# Mutating a minibinder against the sugar 3,4-ketoisomerase QdtA cupin domain-containing protein

The target is the sugar 3,4-ketoisomerase QdtA cupin domain-containing protein from the Parcubacteria group.

Target sequence: MEFKLWPLKIFTNKIYHLTPFELRDHVPFEVKRVYWVTHSVGIPTGQHCHMEEQEVFVCAAGTMTAVIDRGQGKESFEMKEGDALYAPNFVWHGFENFSSDAVLLAFSSTNYRADRSDYCEDYDLYVKEYRGKIAD

Starting binder sequence: LTVFDRRSPLGKKFTLHVRARNKVNNLVIRRFGITDELDRQAEVADLNKLYASMDGAQVQALYEKLKADPLYQ

Modelled complex:
Amino acid sequence: MEFKLWPLKIFTNKIYHLTPFELRDHVPFEVKRVYWVTHSVGIPTGQHCHMEEQEVFVCAAGTMTAVIDRGQGKESFEMKEGDALYAPNFVWHGFENFSSDAVLLAFSSTNYRADRSDYCEDYDLYVKEYRGKIAD
Amino acid sequence: LTVFDRRSPLGKKFTLHVRARNKVNNLVIRRFGITDELDRQAEVADLNKLYASMDGAQVQALYEKLKADPLYQ
């Protein structure tokens, strides 16, 4: 399954917003881990790709910018409440420009690994040794 | 070509290189007691400068050298 960005349905009434998220409908993998990011002080988060891990991200509140490289260089996508994003393995992803109320929700295909062995955190390496070579 | 596949020859080579880098990173981070996330990011950025002239086999060799060094025990 390839990268995608899509809006979720939000049910709005006078007292709350409800955004249902049926895992079998939206997540192309078995979810092993869920986490969320709040109270960002403006430092970009995520700046990496994975060789194994797949993730679905949801902007659960506020706004943010997703920075993605899926083989054609970096692209920026504005996300607002209810926007979902699928990041397959080898797709570079990061988030920045969080609003003060932003909540980034994440669903992951792998459990946490403290050795970070599944993280490529060097964008120049990603470009030089992976992205540039897959165009061949 | 738009398919990202870790099982391909390219995906396997890239994965081995990245894993070698992370093994060196982990030895350095542990040796110097780095626990703050911003400090970790700064250290990894500095190590990336060192790795920039190296291929994956050279990074793996560096890992094996450091792993055997008593300073990094």

All structures and effects on binding here are computed rather than measured, and reflect how a structure prediction model judges the interface.

## Candidate 1: lysine in place of Arg19

Lysine in place of the binder's Arg19, on helix 1, is predicted to be harmless. Arginine sits near the target's similarly positive Arg113, while lysine only grazes target Ser117. Neither appears to contribute much here, and the starting design remains the current lead.

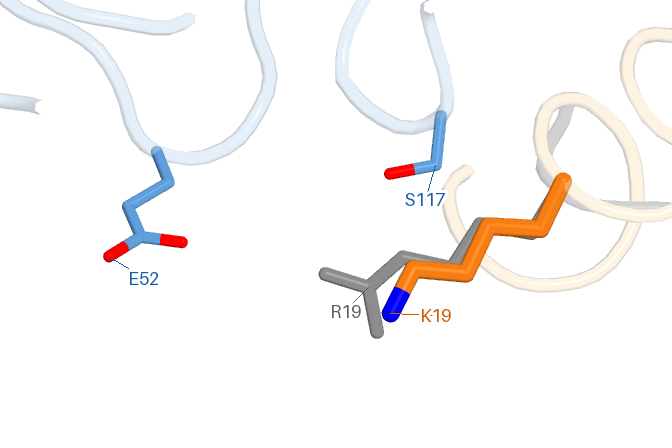
Lysine in place of binder Arg19 near target Glu52 and Ser117, with the old side chain gray, the new one orange and target residues blue. The close-ups each come from a single predicted structure, whose polar contacts are dashed; only those that persist from model to model count as bonds in the text.

## Candidate 2: phenylalanine in place of Asn22

Phenylalanine in place of Asn22, also on helix 1, ranks far worse. The asparagine hydrogen-bonds to the target backbone at Arg116 and Tyr119, whereas the mutant cannot be placed reliably. A bulky ring cannot supply those bonds, which probably explains the loss.

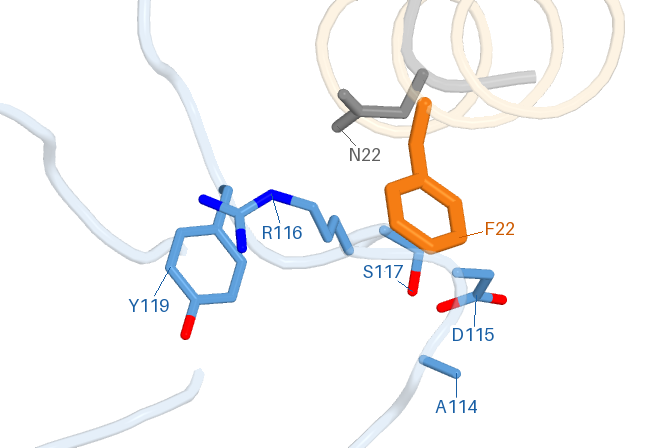
Phenylalanine in place of binder Asn22, beside target Asp115, Arg116, Ser117 and Tyr119.

## Candidate 3: glutamine in place of Gly11

Glutamine in place of Gly11 on helix 1 is predicted to improve binding. Glycine hardly reaches the target's Phe90 and Tyr130, but glutamine rests against both and hydrogen-bonds to Tyr130, apparently filling unused space. Nearby, binder Arg7 takes over from Arg6 against target Phe90. This becomes the current lead.

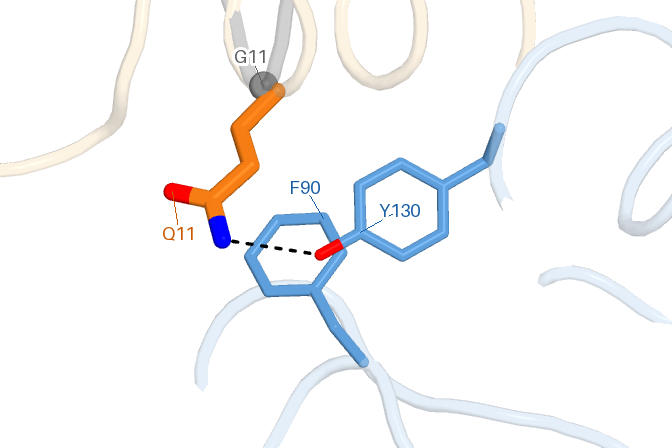
Glutamine in place of binder Gly11, with target Phe90 and Tyr130.

## Candidate 4: asparagine in place of Leu10, leucine in place of Arg19

Asparagine in place of Leu10 and leucine in place of Arg19, both on helix 1, are together expected to hurt. Leu10 nestles against target Tyr130, Lys133 and Ile134, and asparagine trades that for a hydrogen bond to the Lys133 backbone. The new Leu19 leans on target Ser117. Lost hydrophobic packing is a plausible cause, though neither mutation is tested alone.

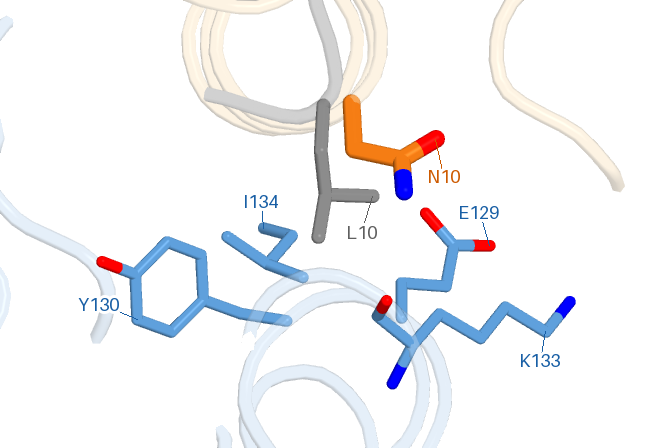
Asparagine in place of binder Leu10, near target Tyr130, Lys133 and Ile134.

## Candidate 5: alanine in place of Phe14, lysine in place of Arg40

With alanine in place of Phe14 and lysine in place of Arg40, the binder ranks far worse. On helix 1, Phe14 fills a largely hydrophobic target pocket formed by Cys49, Met51, Phe90, Cys120, Leu125, Tyr126, Glu129 and Tyr130. On helix 2, Arg40 forms a salt bridge with target Glu121. No dependable complex emerges, and either mutation could be responsible.

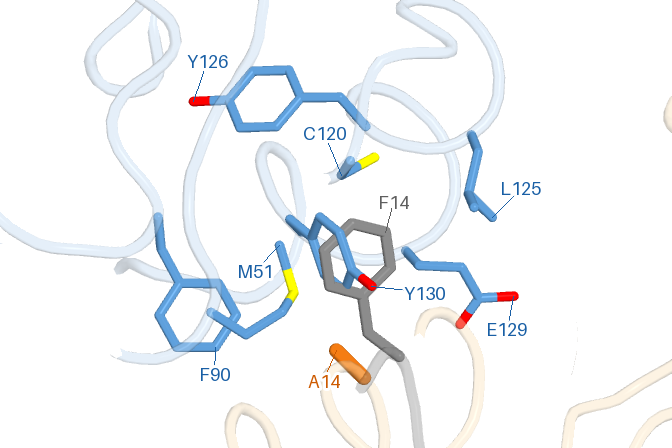
Alanine in place of binder Phe14, among target Met51, Phe90, Tyr126 and Tyr130.

## Candidate 6: alanine in place of Gly56

Alanine in place of Gly56 is predicted to be neutral. This position on the binder's helix 3 makes no lasting contact with the target before or after. Candidate 3 stays the current lead.

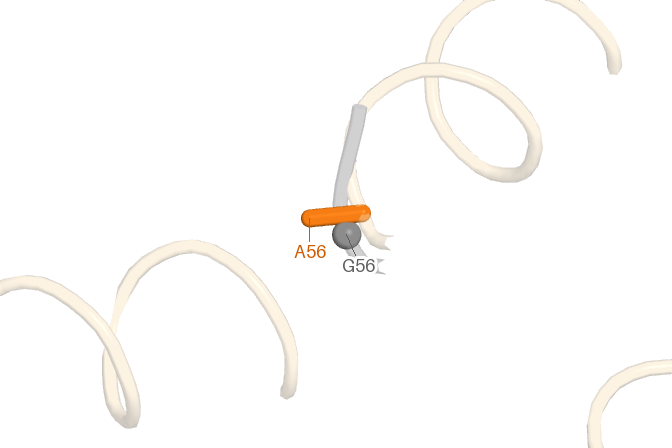
Alanine in place of binder Gly56, with no target residue close enough to draw.

## Candidate 7: lysine in place of Arg40

On its own, lysine in place of Arg40 is expected to reduce affinity sharply. The arginine pairs with target Glu121 and lies against target Arg116 despite their shared charge. With lysine, the binder's placement becomes uncertain, suggesting that arginine's reach and flat guanidinium group matter beyond charge. This mutation alone could account for candidate 5.

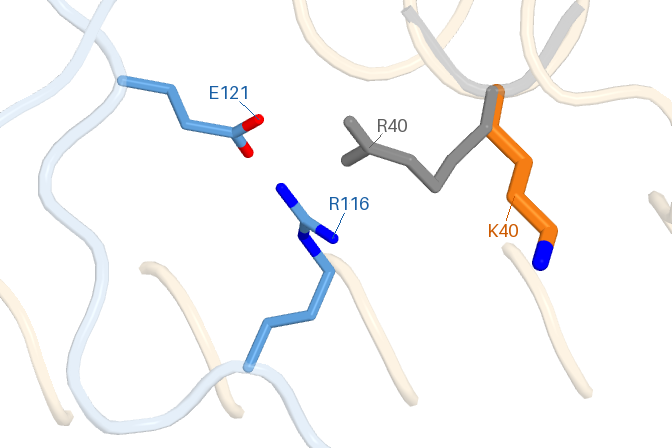
Lysine in place of binder Arg40, with target Arg116 and Glu121.

## Candidate 8: methionine in place of Phe14, phenylalanine in place of Asn48

Methionine in place of Phe14, combined with phenylalanine in place of Asn48 on helix 2, is predicted to be very harmful. The model settles on no trustworthy arrangement. Flexible methionine may fill the pocket less well than a ring, and phenylalanine may suit target Asp122 less well than the polar Asn48 that touches it. The two effects cannot be separated.

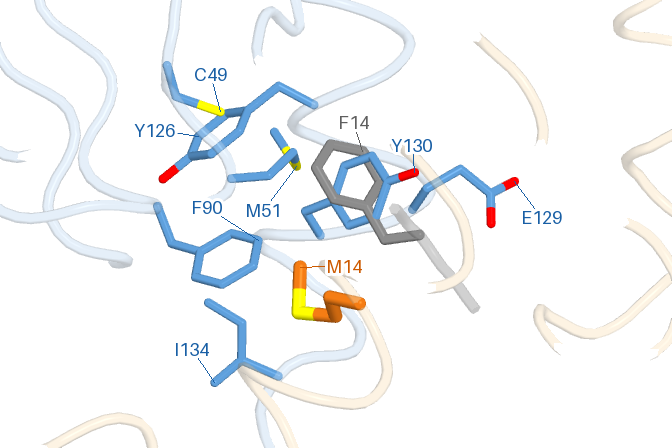
Methionine in place of binder Phe14, among target Cys49, Met51, Phe90 and Tyr130.

## Candidate 9: glutamate in place of Arg21, lysine in place of Arg40

Glutamate in place of Arg21 with lysine in place of Arg40 ranks far worse. Arg21, on helix 1, forms a salt bridge with target Asp122 and rests on target Leu125. Glutamate might repel Asp122, but there is no reliable structure to inspect, and Lys40 alone already causes a large drop.

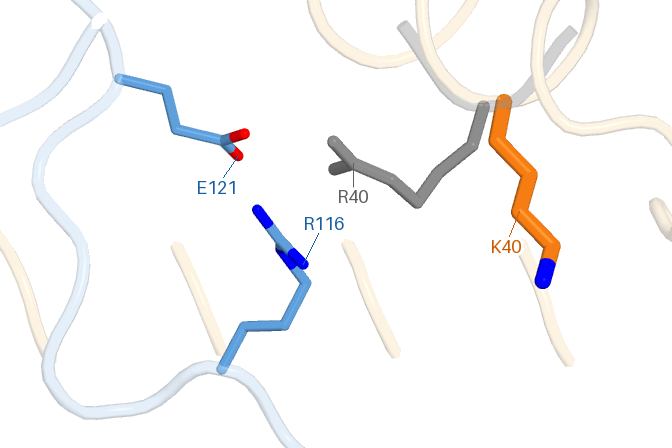
Lysine in place of binder Arg40, beside target Arg116 and Glu121.

## Candidate 10: glycine in place of Phe14, lysine in place of Arg21

Glycine in place of Phe14 plus lysine in place of Arg21 is predicted to impair binding severely. The binder no longer docks convincingly. Glycine would empty the pocket and could loosen helix 1, while lysine might pair less well with target Asp122, so both may contribute.

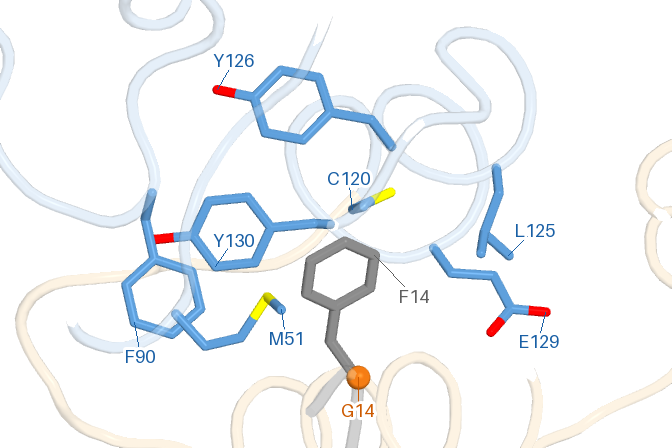
Glycine in place of binder Phe14, among target Met51, Phe90, Leu125 and Tyr130.

## Candidate 11: glutamate in place of Asp5, arginine in place of Glu43

Glutamate in place of Asp5, in the binder's opening loop, and arginine in place of Glu43, on helix 2, are together expected to help. Neither position holds a steady target contact before or after, so direct contacts do not explain the gain. The effect may be indirect: binder Arg19 gains a salt bridge with target Glu52, and binder Arg7 a hydrogen bond to the backbone of target Met51. Both mutations join Gln11 in the current lead.

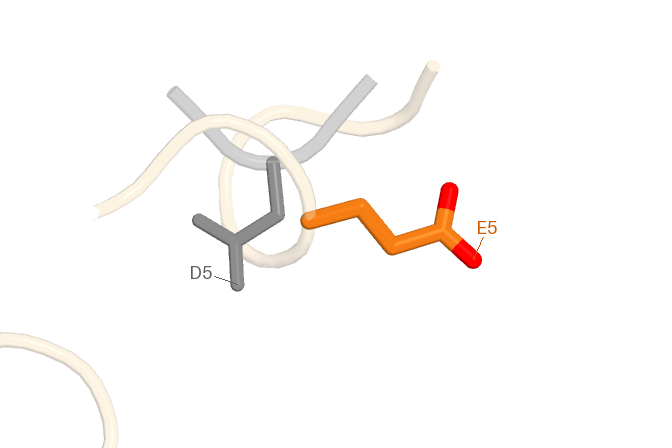
Glutamate in place of binder Asp5, with no target residue close enough to draw.

## Candidate 12: methionine in place of Leu10, arginine in place of Phe14

A large loss of affinity is expected from methionine in place of Leu10 with arginine in place of Phe14. Both original side chains press against target Tyr130 and its neighbors, and the mutant has no well-defined placement. Burying a charge in the Phe14 pocket seems costly, although methionine may share the blame.

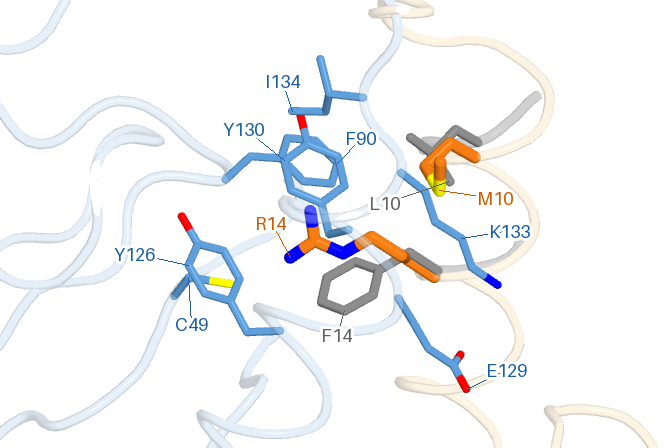
Arginine in place of binder Phe14 and methionine in place of Leu10, near target Phe90, Tyr130 and Ile134.

## Candidate 13: tyrosine in place of Phe14

Tyrosine in place of Phe14 ranks far worse. It touches the same pocket residues, though binder Leu10 loses target Ile134 and binder Arg19 loses its bridge to target Glu52. The pocket contacts do not explain so large a drop, but the added hydroxyl may be hard to bury or may nudge the helix.

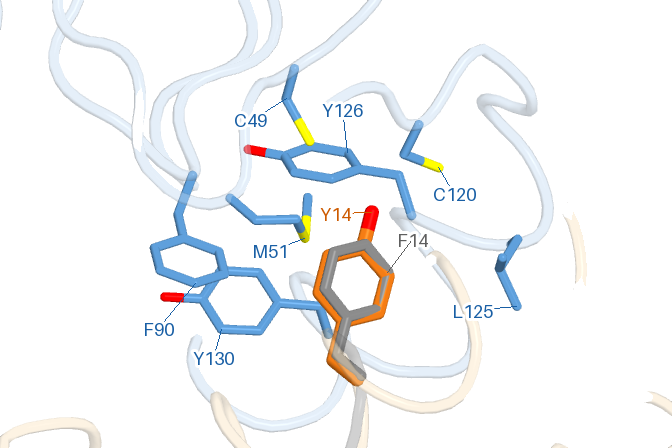
Tyrosine in place of binder Phe14, among target Cys49, Phe90, Cys120 and Tyr126.

## Candidate 14: glycine in place of Arg7, glutamine in place of Arg21

Glycine in place of Arg7, in the opening loop, with glutamine in place of Arg21 is predicted to be strongly harmful. Glycine gives up the contacts with target Met51 and Phe90. Glutamine reduces the salt bridge with target Asp122 to a hydrogen bond and leaves target Leu125. Binder Leu10 and Gln11 also lose interactions with target Tyr130, so the damage looks widespread and cannot be assigned to one mutation.

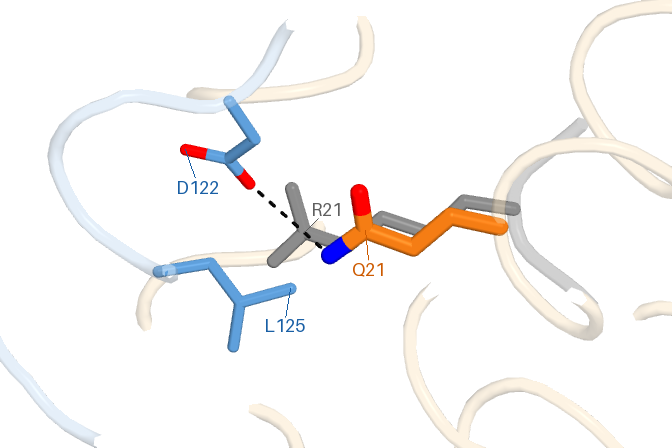
Glutamine in place of binder Arg21, with target Asp122 and Leu125.

## Candidate 15: methionine in place of Arg7, alanine in place of Gly56

Methionine in place of Arg7 with alanine in place of Gly56 is expected to enhance affinity. Methionine drops arginine's backbone hydrogen bond but lies against both Met51 and Phe90, a nonpolar target patch. Binder Val3 now meets target Glu52, and binder Asn22 adds a hydrogen bond to the backbone of target Ser117. Ala56 still makes no steady contact and ranks as neutral in candidate 6, so Met7 is the likelier cause. Both enter the current lead.

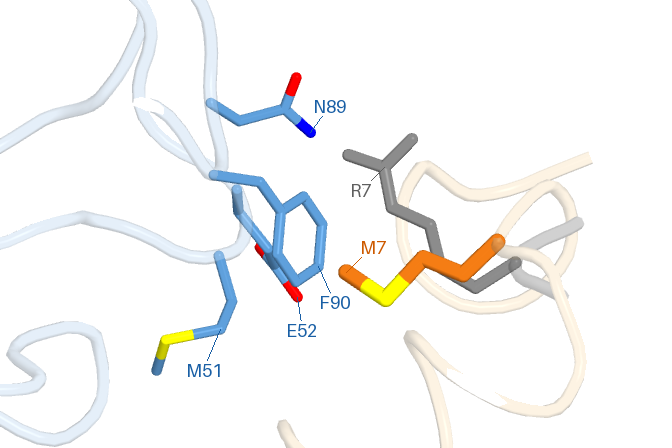
Methionine in place of binder Arg7, near target Met51, Glu52, Asn89 and Phe90.

## Candidate 16: leucine in place of Asn22, methionine in place of Leu38

Leucine in place of Asn22 and methionine in place of Leu38, the latter on helix 2, are predicted to impair binding greatly. Leu22 still touches target Ser117 but forms none of asparagine's bonds to the target backbone, and Met38 loses contact with target Ile43. As in candidate 2, the missing hydrogen bonds probably matter, though here they are not the only loss.

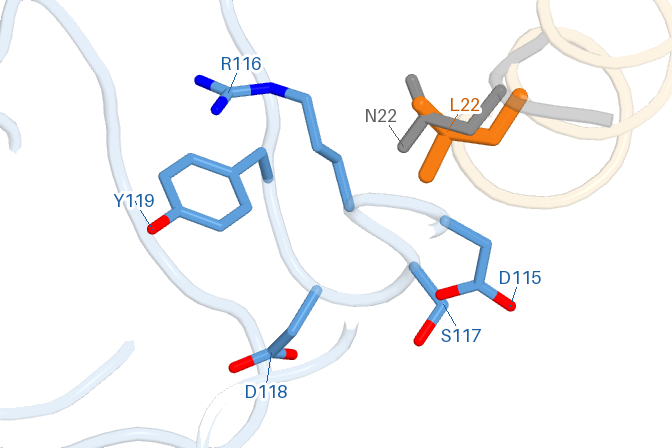
Leucine in place of binder Asn22, beside target Asp115 through Tyr119.

## Candidate 17: tyrosine in place of Gln11, aspartate in place of Asn48

With tyrosine in place of Gln11 and aspartate in place of Asn48, the binder ranks far worse. Tyrosine reaches target Tyr130 and Ile134 but forfeits the Tyr130 hydrogen bond and the contact with target Phe90. Aspartate brings a negative charge against target Asp122. Either change could hurt.

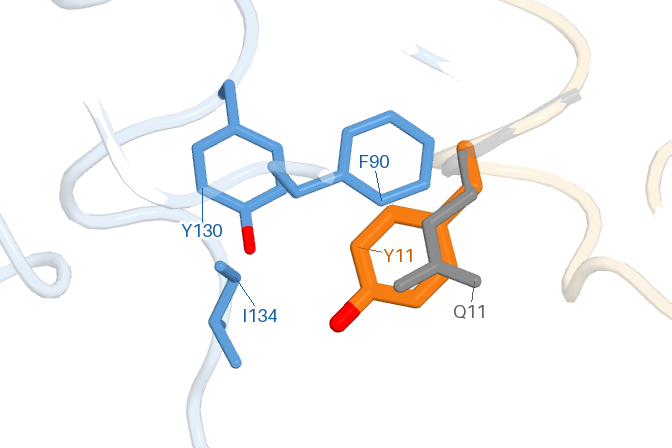
Tyrosine in place of binder Gln11, with target Phe90, Tyr130 and Ile134.

## Candidate 18: methionine in place of Arg19, lysine in place of Arg40

Methionine in place of Arg19 with lysine in place of Arg40 is expected to hurt. The salt bridges to target Glu52 and Glu121 both disappear, and binder Leu38 slips off target Ile43. These losses plausibly explain the drop, though not why it is milder than in the other Lys40 candidates.

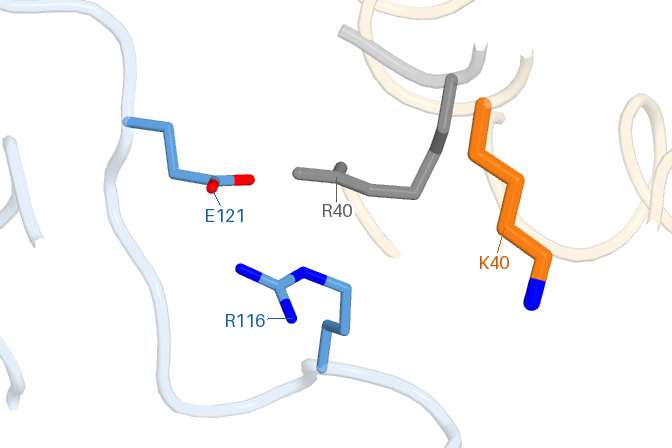
Lysine in place of binder Arg40, near target Arg116 and Glu121.

## The final design and what this target wants

Candidate 15 is the best overall, ranking far better than the start with a confidently predicted interface. It carries the new residues Glu5, Met7, Gln11, Arg43 and Ala56.

Final binder sequence: LTVFERMSPLQKKFTLHVRARNKVNNLVIRRFGITDELDRQARVADLNKLYASMDAAQVQALYEKLKADPLYQ

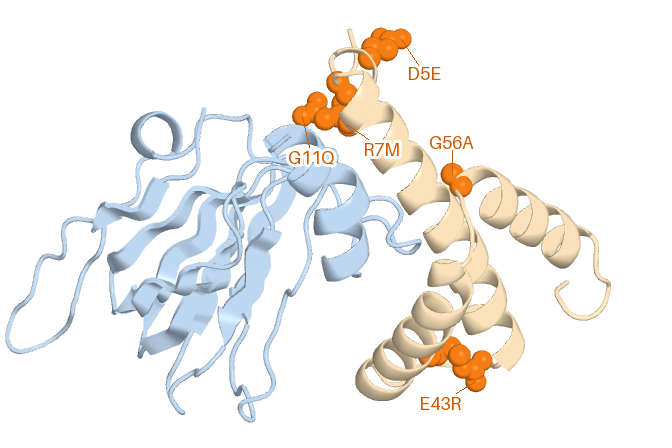
The whole final complex, with the target pale blue, the binder pale orange and side chains that differ from the start as orange spheres.

The predictions favor a binder whose first helix sets phenylalanine at position 14 into the target pocket around Met51, Phe90 and Tyr130. Every candidate replacing it ranks far worse, although only tyrosine is tested alone. Around that anchor they favor nonpolar side chains at binder positions 7 and 10, here methionine and leucine, and a glutamine at 11 that both packs and hydrogen-bonds.

On the polar side, they favor asparagine at binder position 22 to bond with the target's loop backbone, and arginine at 40 to reach target Glu121. Arginines at binder positions 19 and 21, facing target Glu52 and Asp122, also look useful, though that evidence comes from paired mutations. The Glu5 and Arg43 pair is worth keeping even though its predicted benefit is unexplained.

The predictions argue against hydrophobic residues at binder position 22 and, less directly, against acidic residues facing target Asp122. Conservative swaps also deserve caution, since tyrosine at 14 and lysine at 40 are each enough to cause a large predicted loss of binding.